The target was a bacterial glyoxalase/bleomycin resistance protein/dioxygenase.

Target sequence: MSAAKGVLGVRAFIPARDFALSQRFYAALGFEAGHVDAQVAVLTLGESGIILQNYYEKAFAENCMVQLMVEDVDDWWARAVPPGLAAEFDVQHPKPPVMQSWGLKVGFIWDPSGVLWHVTQRPA

Starting minibinder sequence: SLVEAVAAYLEDEGREEEFFKALESSPNFIPGAPELAAFVRERFRSLEPEVRRLVIRALRRSADSFDGFSPMQFLQAVLFIMARLTELYERRR

The two are predicted to dock like this:
């Protein structure tokens, strides 16, 4: 366990086509903002997080995927995903969690830049 | 469909040129995409036959879940799914 001792989490750098819109999107999902300036926003959710960048490349954003591991995905989804998310932020309609044929229960959320989140239930 | 196109490609059914043309036409194409597709098929071919069948079945059973994926997001997801199903198969042996 020596390498794991003292680790507080990991944060991925995520592009934003519209930096302000993406900040509002992640706030709507319950992310908390730490440091924010003109170029980056540190956004956290529990011990997970992202570093939102005021930088956008279509190929970067639309090929980016992030896996968010949760203990109970139905409970998390009910608490965190507003019913009007797609309409408010003009994103693809989220796909609620279902047990996938590869043995993980997964819901899918697209952010305003096309970044795809796999919200995945911790396996038993 | 995207699932059927990728499944045919993975099973080496002689449609490579059509598949690569479609991939290169993707709105989110990146220069490494053909190499990713080739890598995914190479990894698929290295799987035990039973695992290969499980992968194809899983992709088809979950086809509705992939609606909205870009081709590149789907290819990356297939790589993960192959690894996951290999792990599950090995645990059951």
């Amino acid at each position: 366990m020596s390498a794991a001792k003292g680790v507080l989490g990991v944060r991925a750098f995520i592009p934003a086509r519209d930096f302000a819109l993406s900040q509002r999107f992640y706030a709507a999902l319950g992310f908390e903002a730490g440091h924010v300036d003109a170029q980056v926003a540190v956004l956290t959710l529990g011990e997970s997080g992202i570093i939102l960048q005021n930088y956008y490349e279509k190929a970067f954003a639309e090929n980016c995927m992030v896996q968010l591991m949760v203990e109970d995905v139905d409970d998390w989804w009910a608490r965190a995903v507003p019913p009007g998310l797609a309409a408010e932020f003009d994103v693809q309609h989220p796909k609620p969690p279902v047990m996938q044929s590869w043995g993980l229960k997964v819901g899918f959320i697209w952010d305003p830049s096309g970044v795809l989140w796999h919200v995945t239930q911790r396996p038993a | 469909s995207l699932v059927e196109a990728v499944a045919a490609y993975l099973e080496d059914e002689g449609r490579e040129e059509e598949f690569f043309k479609a991939l290169e036409s993707s709105p989110n194409f990146i220069p490494g995409a053909p190499e990713l597709a080739a890598f995914v098929r190479e990894r698929f071919r290295s799987l035990e036959p039973e695992v290969r069948r499980l992968v194809i079945r899983a992709l088809r059973r979950s086809a509705d879940s992939f609606d909205g994926f870009s081709p590149m997001q789907f290819l990356q997801a297939v790589l993960f799914i192959m690894a996951r199903l290999t792990e599950l198969y090995e645990r059951r042996r």

Every structure and binding outcome here was a prediction drawn from modeled complexes, not a measurement.

The first round introduced Gln76→Arg, Ala77→Thr and Arg92→Ser into the binder's fifth helix, and the variant outperformed the starting design in silico. Arg76 still packed against the target's Met65 and added a hydrogen bond to the backbone of its Asn63. Thr77 reached the target's His118, whereas alanine had only grazed Met65. Position 92 made no lasting contact either way. The new contacts plausibly outweighed those lost by the binder's Ser62 and Phe69, though no mutation could be credited alone. All three were kept, and this design became the reference.

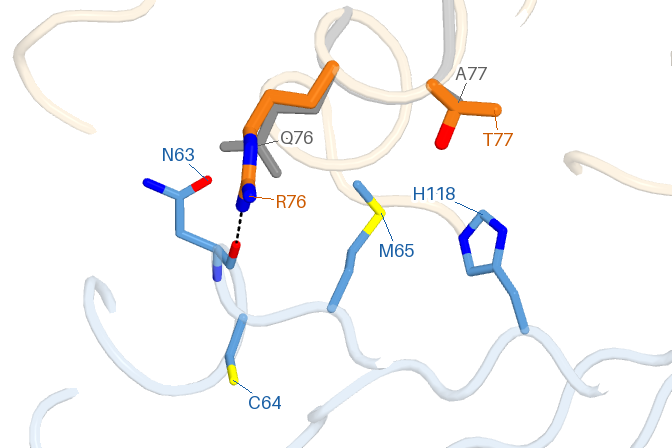
Gln76→Arg and Ala77→Thr with target Asn63, Met65 and His118, showing old side chains in gray, new ones in orange and target residues in blue. In every panel, a dashed line is a polar contact in that particular model; the text goes by what most predictions agree on, which may be fewer bonds.

Round two combined Phe66→Tyr, in the fourth helix, with Ile81→Trp and Leu85→Ile, in the fifth, and was far inferior by the score. All three positions leaned on the target's Trp102 before and after. Elsewhere, binder Ser62 lost its hydrogen bond to target Gln100, and binder Arg76 its bond to Asn63. Reshaping the cluster around the tryptophan may have nudged the binder out of place.

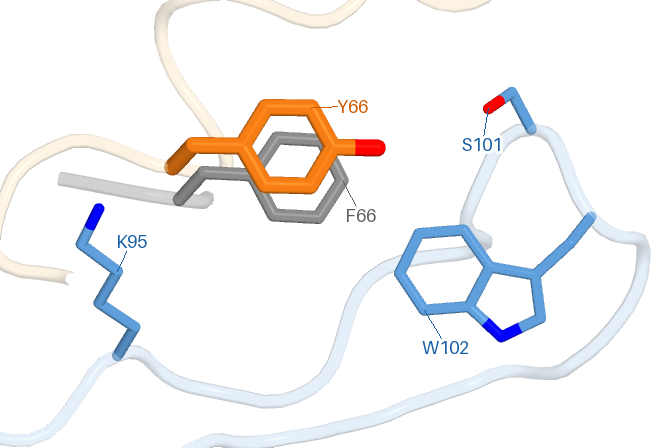
Phe66→Tyr with target Lys95, Ser101 and Trp102.

With Phe80→His, Arg84→Glu and Leu88→Ala, all in the fifth helix, round three underperformed badly in silico. The variant could not be placed reliably on the target. In the reference, Phe80 had rested on the target's Leu104, while Arg84 lay against its Trp102 and Leu104 and bonded to the backbone of Trp102 and Gly103. Leu88 was peripheral. Glutamate cannot donate hydrogen bonds to backbone carbonyls as arginine can, which made it a likely contributor.

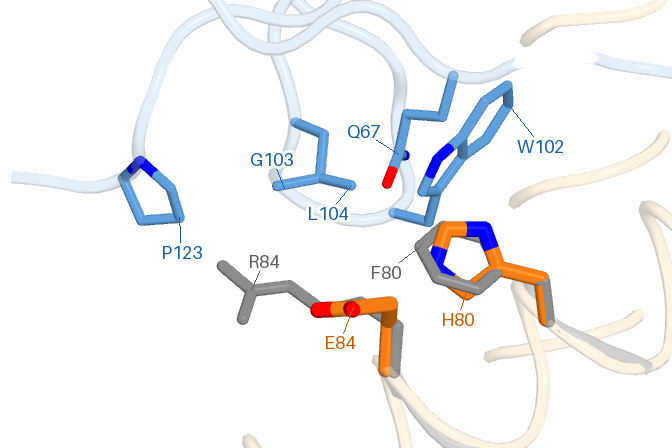
Arg84→Glu and Phe80→His with target Trp102, Gly103 and Leu104.

Round four made a single mutation in the fourth helix, Ser62→Asp, and proved superior by the score. Serine had bonded to the target's Gln100 and touched its Trp102. Aspartate nestled against that whole stretch and hydrogen-bonded to both the backbone and side chain of target Ser101. A carboxylate can accept bonds from an amide and a hydroxyl together, which probably suited this loop. Asp62 joined the reference.

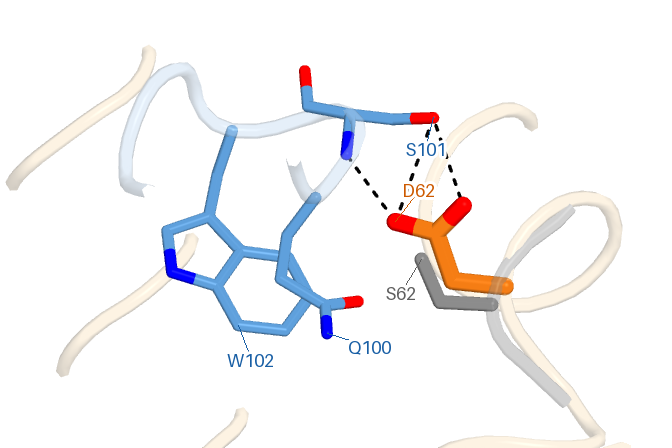
Ser62→Asp with target Gln100, Ser101 and Trp102.

In round five, Gln73→Val in the fifth helix underperformed the reference in silico. Glutamine had bonded to the backbone of the target's Glu62, Cys64 and Gly114 while packing against its Glu62, Met65 and Leu116. Valine kept only the Met65 contact, and the binder's loop contacts near target Glu62 rearranged. The site appeared to need both the reach and the polar tip of glutamine.

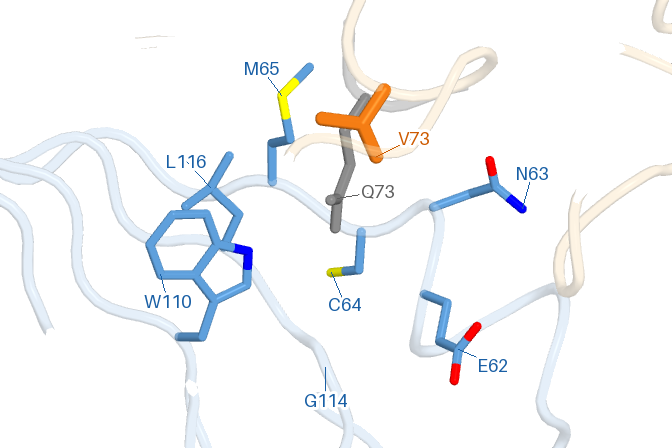
Gln73→Val with target Glu62, Cys64, Met65, Gly114 and Leu116.

Asn28→Asp, Ala58→Phe and Asp64→Pro made up round six, which came out much inferior by the score. No trustworthy complex emerged. Asn28, in a loop, had only brushed the target's Lys58 and Glu62. In the fourth helix, Ala58 had sat near target Ser101, and the backbone of Asp64 had bonded to target Lys95. Proline might have distorted that backbone, or phenylalanine crowded the target's loop, but the effects could not be separated.

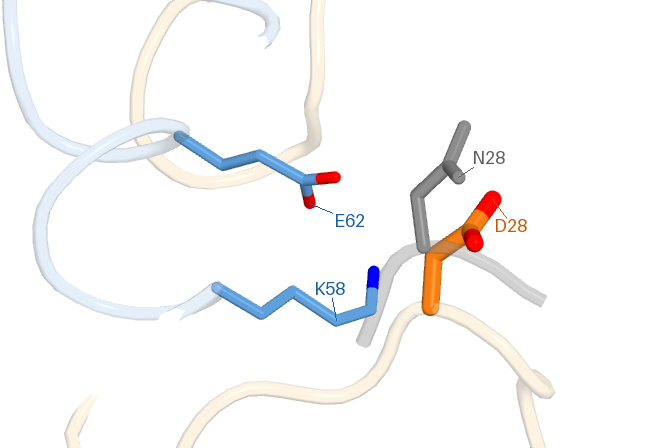
Asn28→Asp with target Lys58 and Glu62.

Round seven tried Phe69→Leu, Arg76→His and Phe80→Ile, and it too underperformed by a wide margin in silico, with no dependable binding arrangement. Phe69, in the loop before the fifth helix, had covered the target's Phe108, Trp110 and Leu116. Arg76 had engaged target Asn63 and Met65, and Phe80 target Leu104. Shrinking all three side chains at once may have removed too much contact.

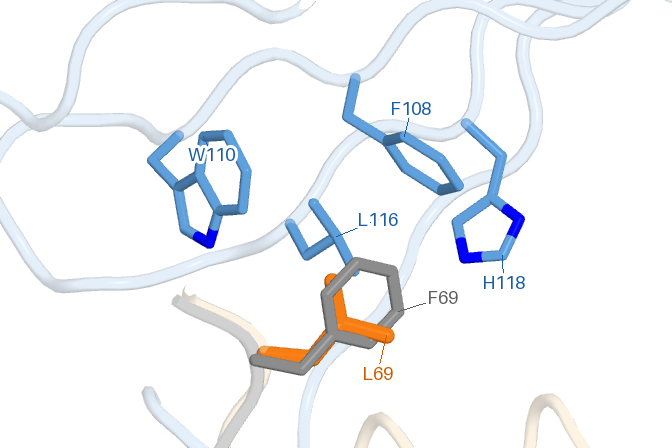
Phe69→Leu with target Phe108, Trp110, Leu116 and His118.

The mutations of round eight, Phe66→Asp, Phe80→Gly and Ile81→Leu, left the design far inferior by the score. Again the binder's position was uncertain. Phe66 and Ile81 had flanked the target's Trp102, and Phe80 had covered its Leu104. Replacing aromatic rings with a charge and a helix-weakening glycine probably stripped this hydrophobic patch of its partners.

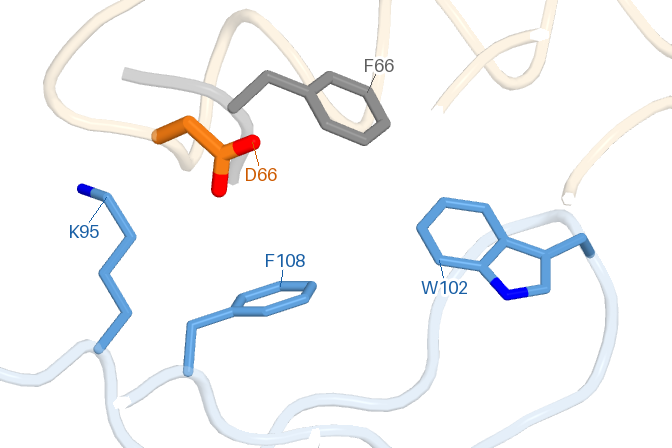
Phe66→Asp, with the variant laid onto the earlier design's pose, beside target Lys95, Trp102 and Phe108.

Round nine tested Arg76→Met alone, and it underperformed in silico. Arginine had bonded to the target's Asn63 and packed on its Met65, whereas methionine hardly met either. A long, flexible side chain was apparently not enough without a hydrogen-bond donor at its end.

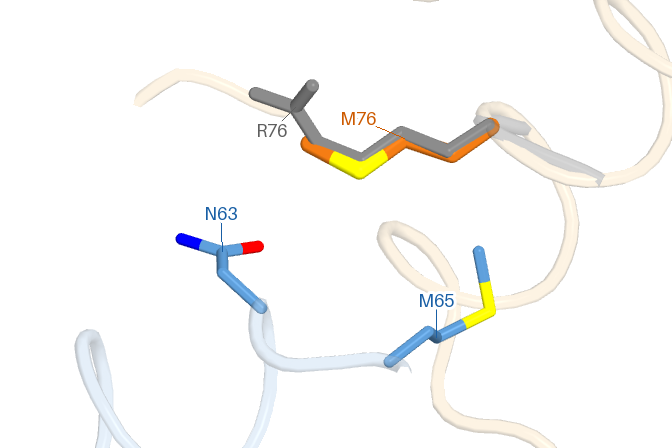
Arg76→Met with target Asn63 and Met65.

For round ten, Ile30→Lys, Ser65→Thr and Leu88→Phe gave a design greatly inferior by the score. In a binder loop, Ile30 had packed on the target's Ala59 and Glu62. Lysine formed a salt bridge with that glutamate but also came close to the like charge of target Lys58. Thr65, in the fourth helix, kept serine's bond to target Gln100 and added packing on Gln100 and Phe108. Phe88 found no stable partner, and binder Arg84 lost its bond to the Trp102 backbone. Repulsion and that lost bond may have outweighed the gains.

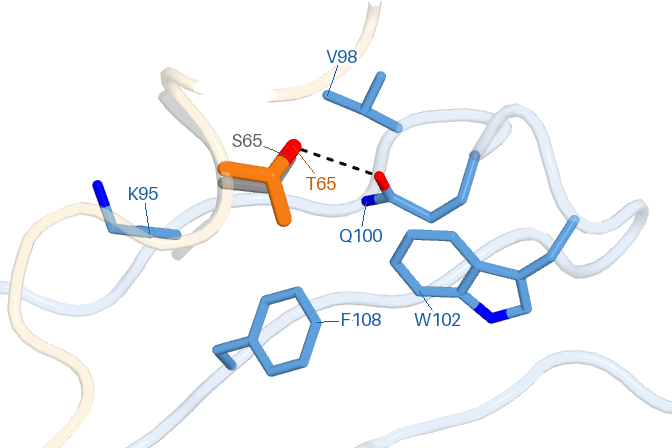
Ser65→Thr with target Val98, Gln100, Trp102 and Phe108.

Round eleven put Met72→Asp, Gln73→Glu and Leu88→Pro into the fifth helix and underperformed heavily in silico. Its docking was too uncertain to interpret. Met72 had rested on the target's Asn63, and Gln73 had bonded to the target's backbone nearby. The mutations would have brought acids toward target Glu62, removed glutamine's donor group and placed a proline in a helix, and any of these could have hurt.

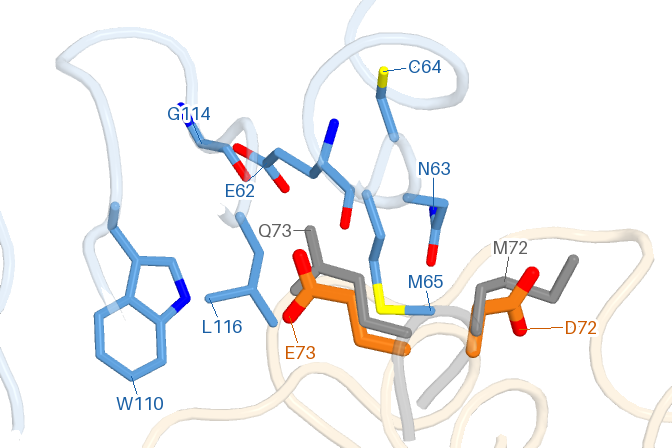
Gln73→Glu and Met72→Asp with target Glu62, Asn63, Cys64 and Gly114.

Leu85→Phe, the sole mutation of round twelve, was inferior by the score. Both side chains packed on the target's Trp102, so the contacts did not explain the drop. The rigid ring may simply have fitted less well.

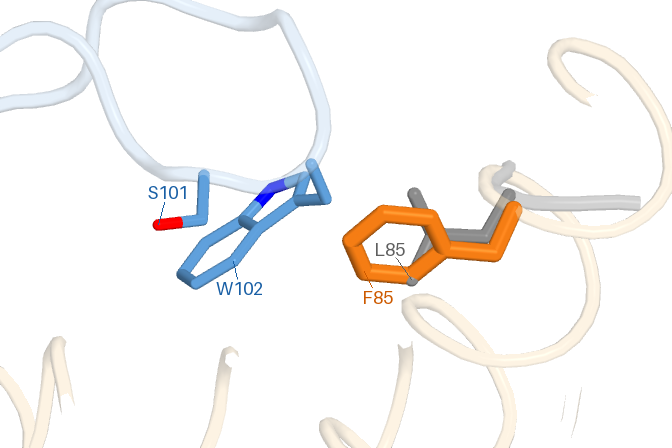
Leu85→Phe with target Ser101 and Trp102.

In round thirteen, Asn28→Gly, Arg61→Lys and Phe69→Gln performed about level with the reference in silico and were not adopted. Position 28 stayed marginal to the target's Lys58 and Glu62, as did position 61, in the fourth helix, to its Ser101. Gln69 kept target Leu116 but gave up Phe108 and Trp110, suggesting that an aromatic ring there was dispensable.

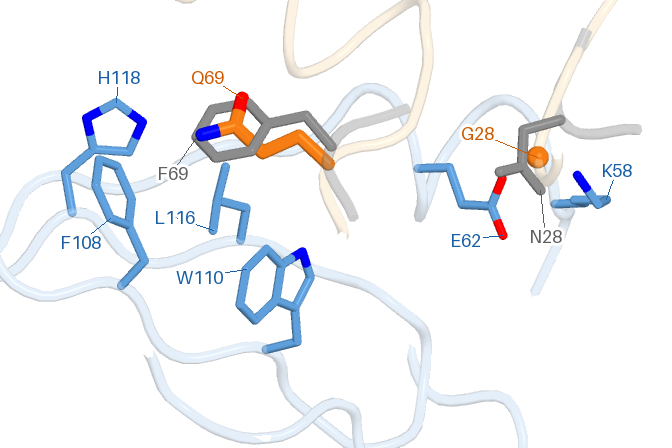
Phe69→Gln and Asn28→Gly with target Lys58, Glu62, Phe108, Trp110 and Leu116.

Round fourteen brought together Asp62→Gly, Asp67→Glu and Arg84→Glu, and the result was far inferior by the score. The complex could not be modeled with confidence. Asp67, in a loop, had made only glancing contact, but Asp62 had bonded to the target's Ser101, and Arg84 to the backbone of its Trp102 and Gly103. Losing both holds on that stretch was the likeliest explanation.

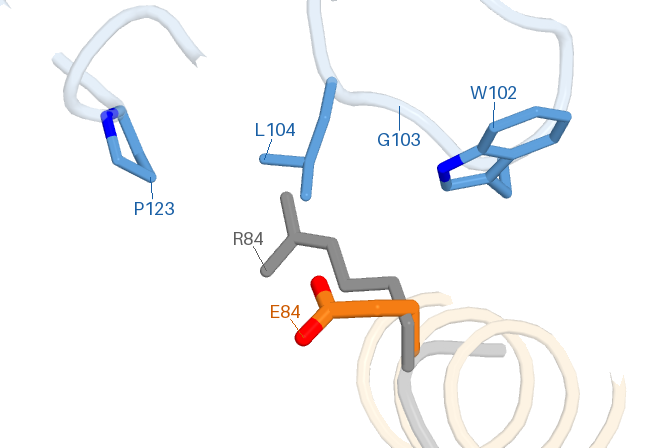
Arg84→Glu with target Trp102, Gly103 and Leu104.

Gln73→Ser, Thr77→Leu and Ile81→Val, all in the fifth helix, underperformed sharply in silico in round fifteen. Serine lost glutamine's bonds to the target's backbone, presumably because it was too short. Leu77 contacted target Trp102 instead of His118, and Val81 stayed on Trp102. The result agreed with round five, although position 73 was not isolated here.

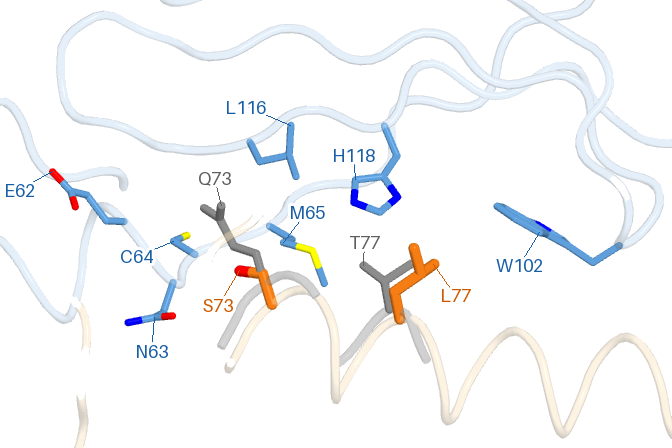
Gln73→Ser and Thr77→Leu with target Glu62, Met65, Trp102 and His118.

Round sixteen made three loop mutations, Ser1→Arg, Ile30→Thr and Phe69→Met, and was superior by the score. Position 1 had no persistent contact before or after. Thr30 preserved the packing on the target's Ala59 and hydrogen-bonded to its Glu62, without adding a charge beside Lys58. Met69 kept target Phe108 and Leu116 but let go of Trp110. The new hydrogen bond offered a plausible reason, though the mutations were not tested separately. All three entered the reference.

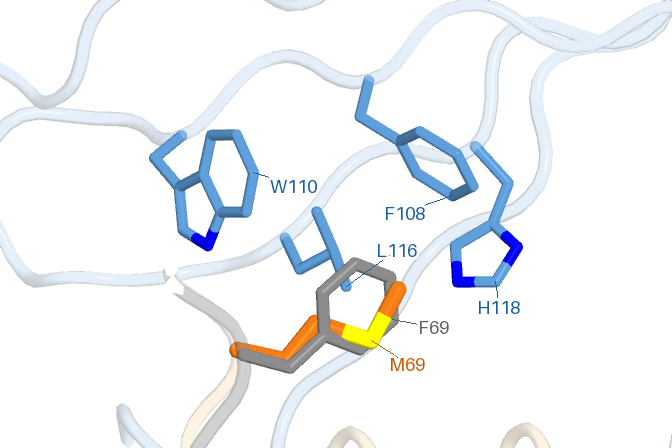
Phe69→Met with target Phe108, Trp110, Leu116 and His118.

Round seventeen, with Glu13→Pro, Ser26→Ala and Ile81→Val, underperformed that new reference in silico. The first two lay in loops without steady target contact, and Val81 still touched the target's Trp102. However, binder Thr30 lost its hold on Ala59 and Glu62, and binder Arg76 its bond to the Asn63 backbone. Either thinner packing or altered loops could have shifted the binder.

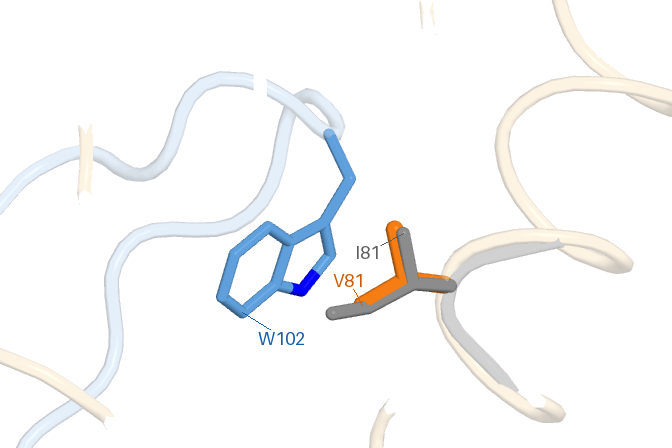
Ile81→Val with target Trp102.

The best design overall was therefore that of round sixteen, carrying Ser1→Arg, Ile30→Thr, Ser62→Asp, Phe69→Met, Gln76→Arg, Ala77→Thr and Arg92→Ser. It far outperformed the starting design in silico, with a confidently predicted interface.

Final sequence: RLVEAVAAYLEDEGREEEFFKALESSPNFTPGAPELAAFVRERFRSLEPEVRRLVIRALRRDADSFDGMSPMQFLRTVLFIMARLTELYERSR

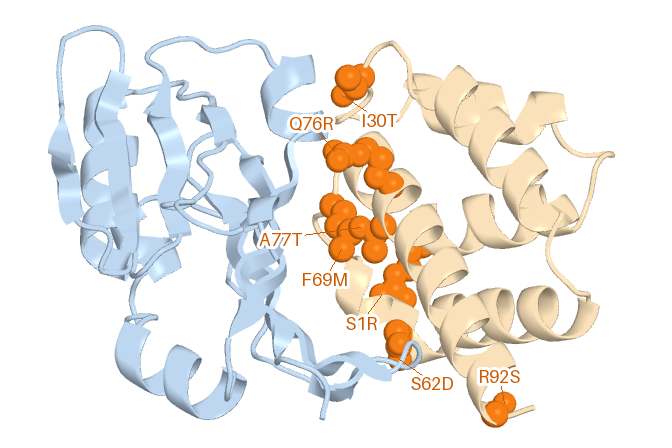
The final complex, with the target in pale blue, the binder in pale orange and side chains differing from the start as orange spheres.

For this target, the predictions favored hydrophobic packing combined with hydrogen bonds to exposed backbone. The binder's Phe66, Ile81 and Leu85 surrounded target Trp102, with Phe80 on Leu104. Holding that same stretch were an acceptor, binder Asp62, at Ser101 and a long donor, binder Arg84, at Trp102 and Gly103. Across the interface, the models preferred long polar side chains, Gln73 and Arg76, against the backbone around target Asn63. Small polar threonines at binder positions 30 and 77 met target Glu62 and His118, while position 69 accommodated phenylalanine, methionine or glutamine against target Leu116.

The clearest things to avoid, from single mutations, were a short nonpolar residue at binder position 73, loss of the donor at 76 and phenylalanine at 85. More tentatively, the combined mutations argued against an acid at 84, smaller residues at 80, a positive charge at 30 and prolines in the contacting helices.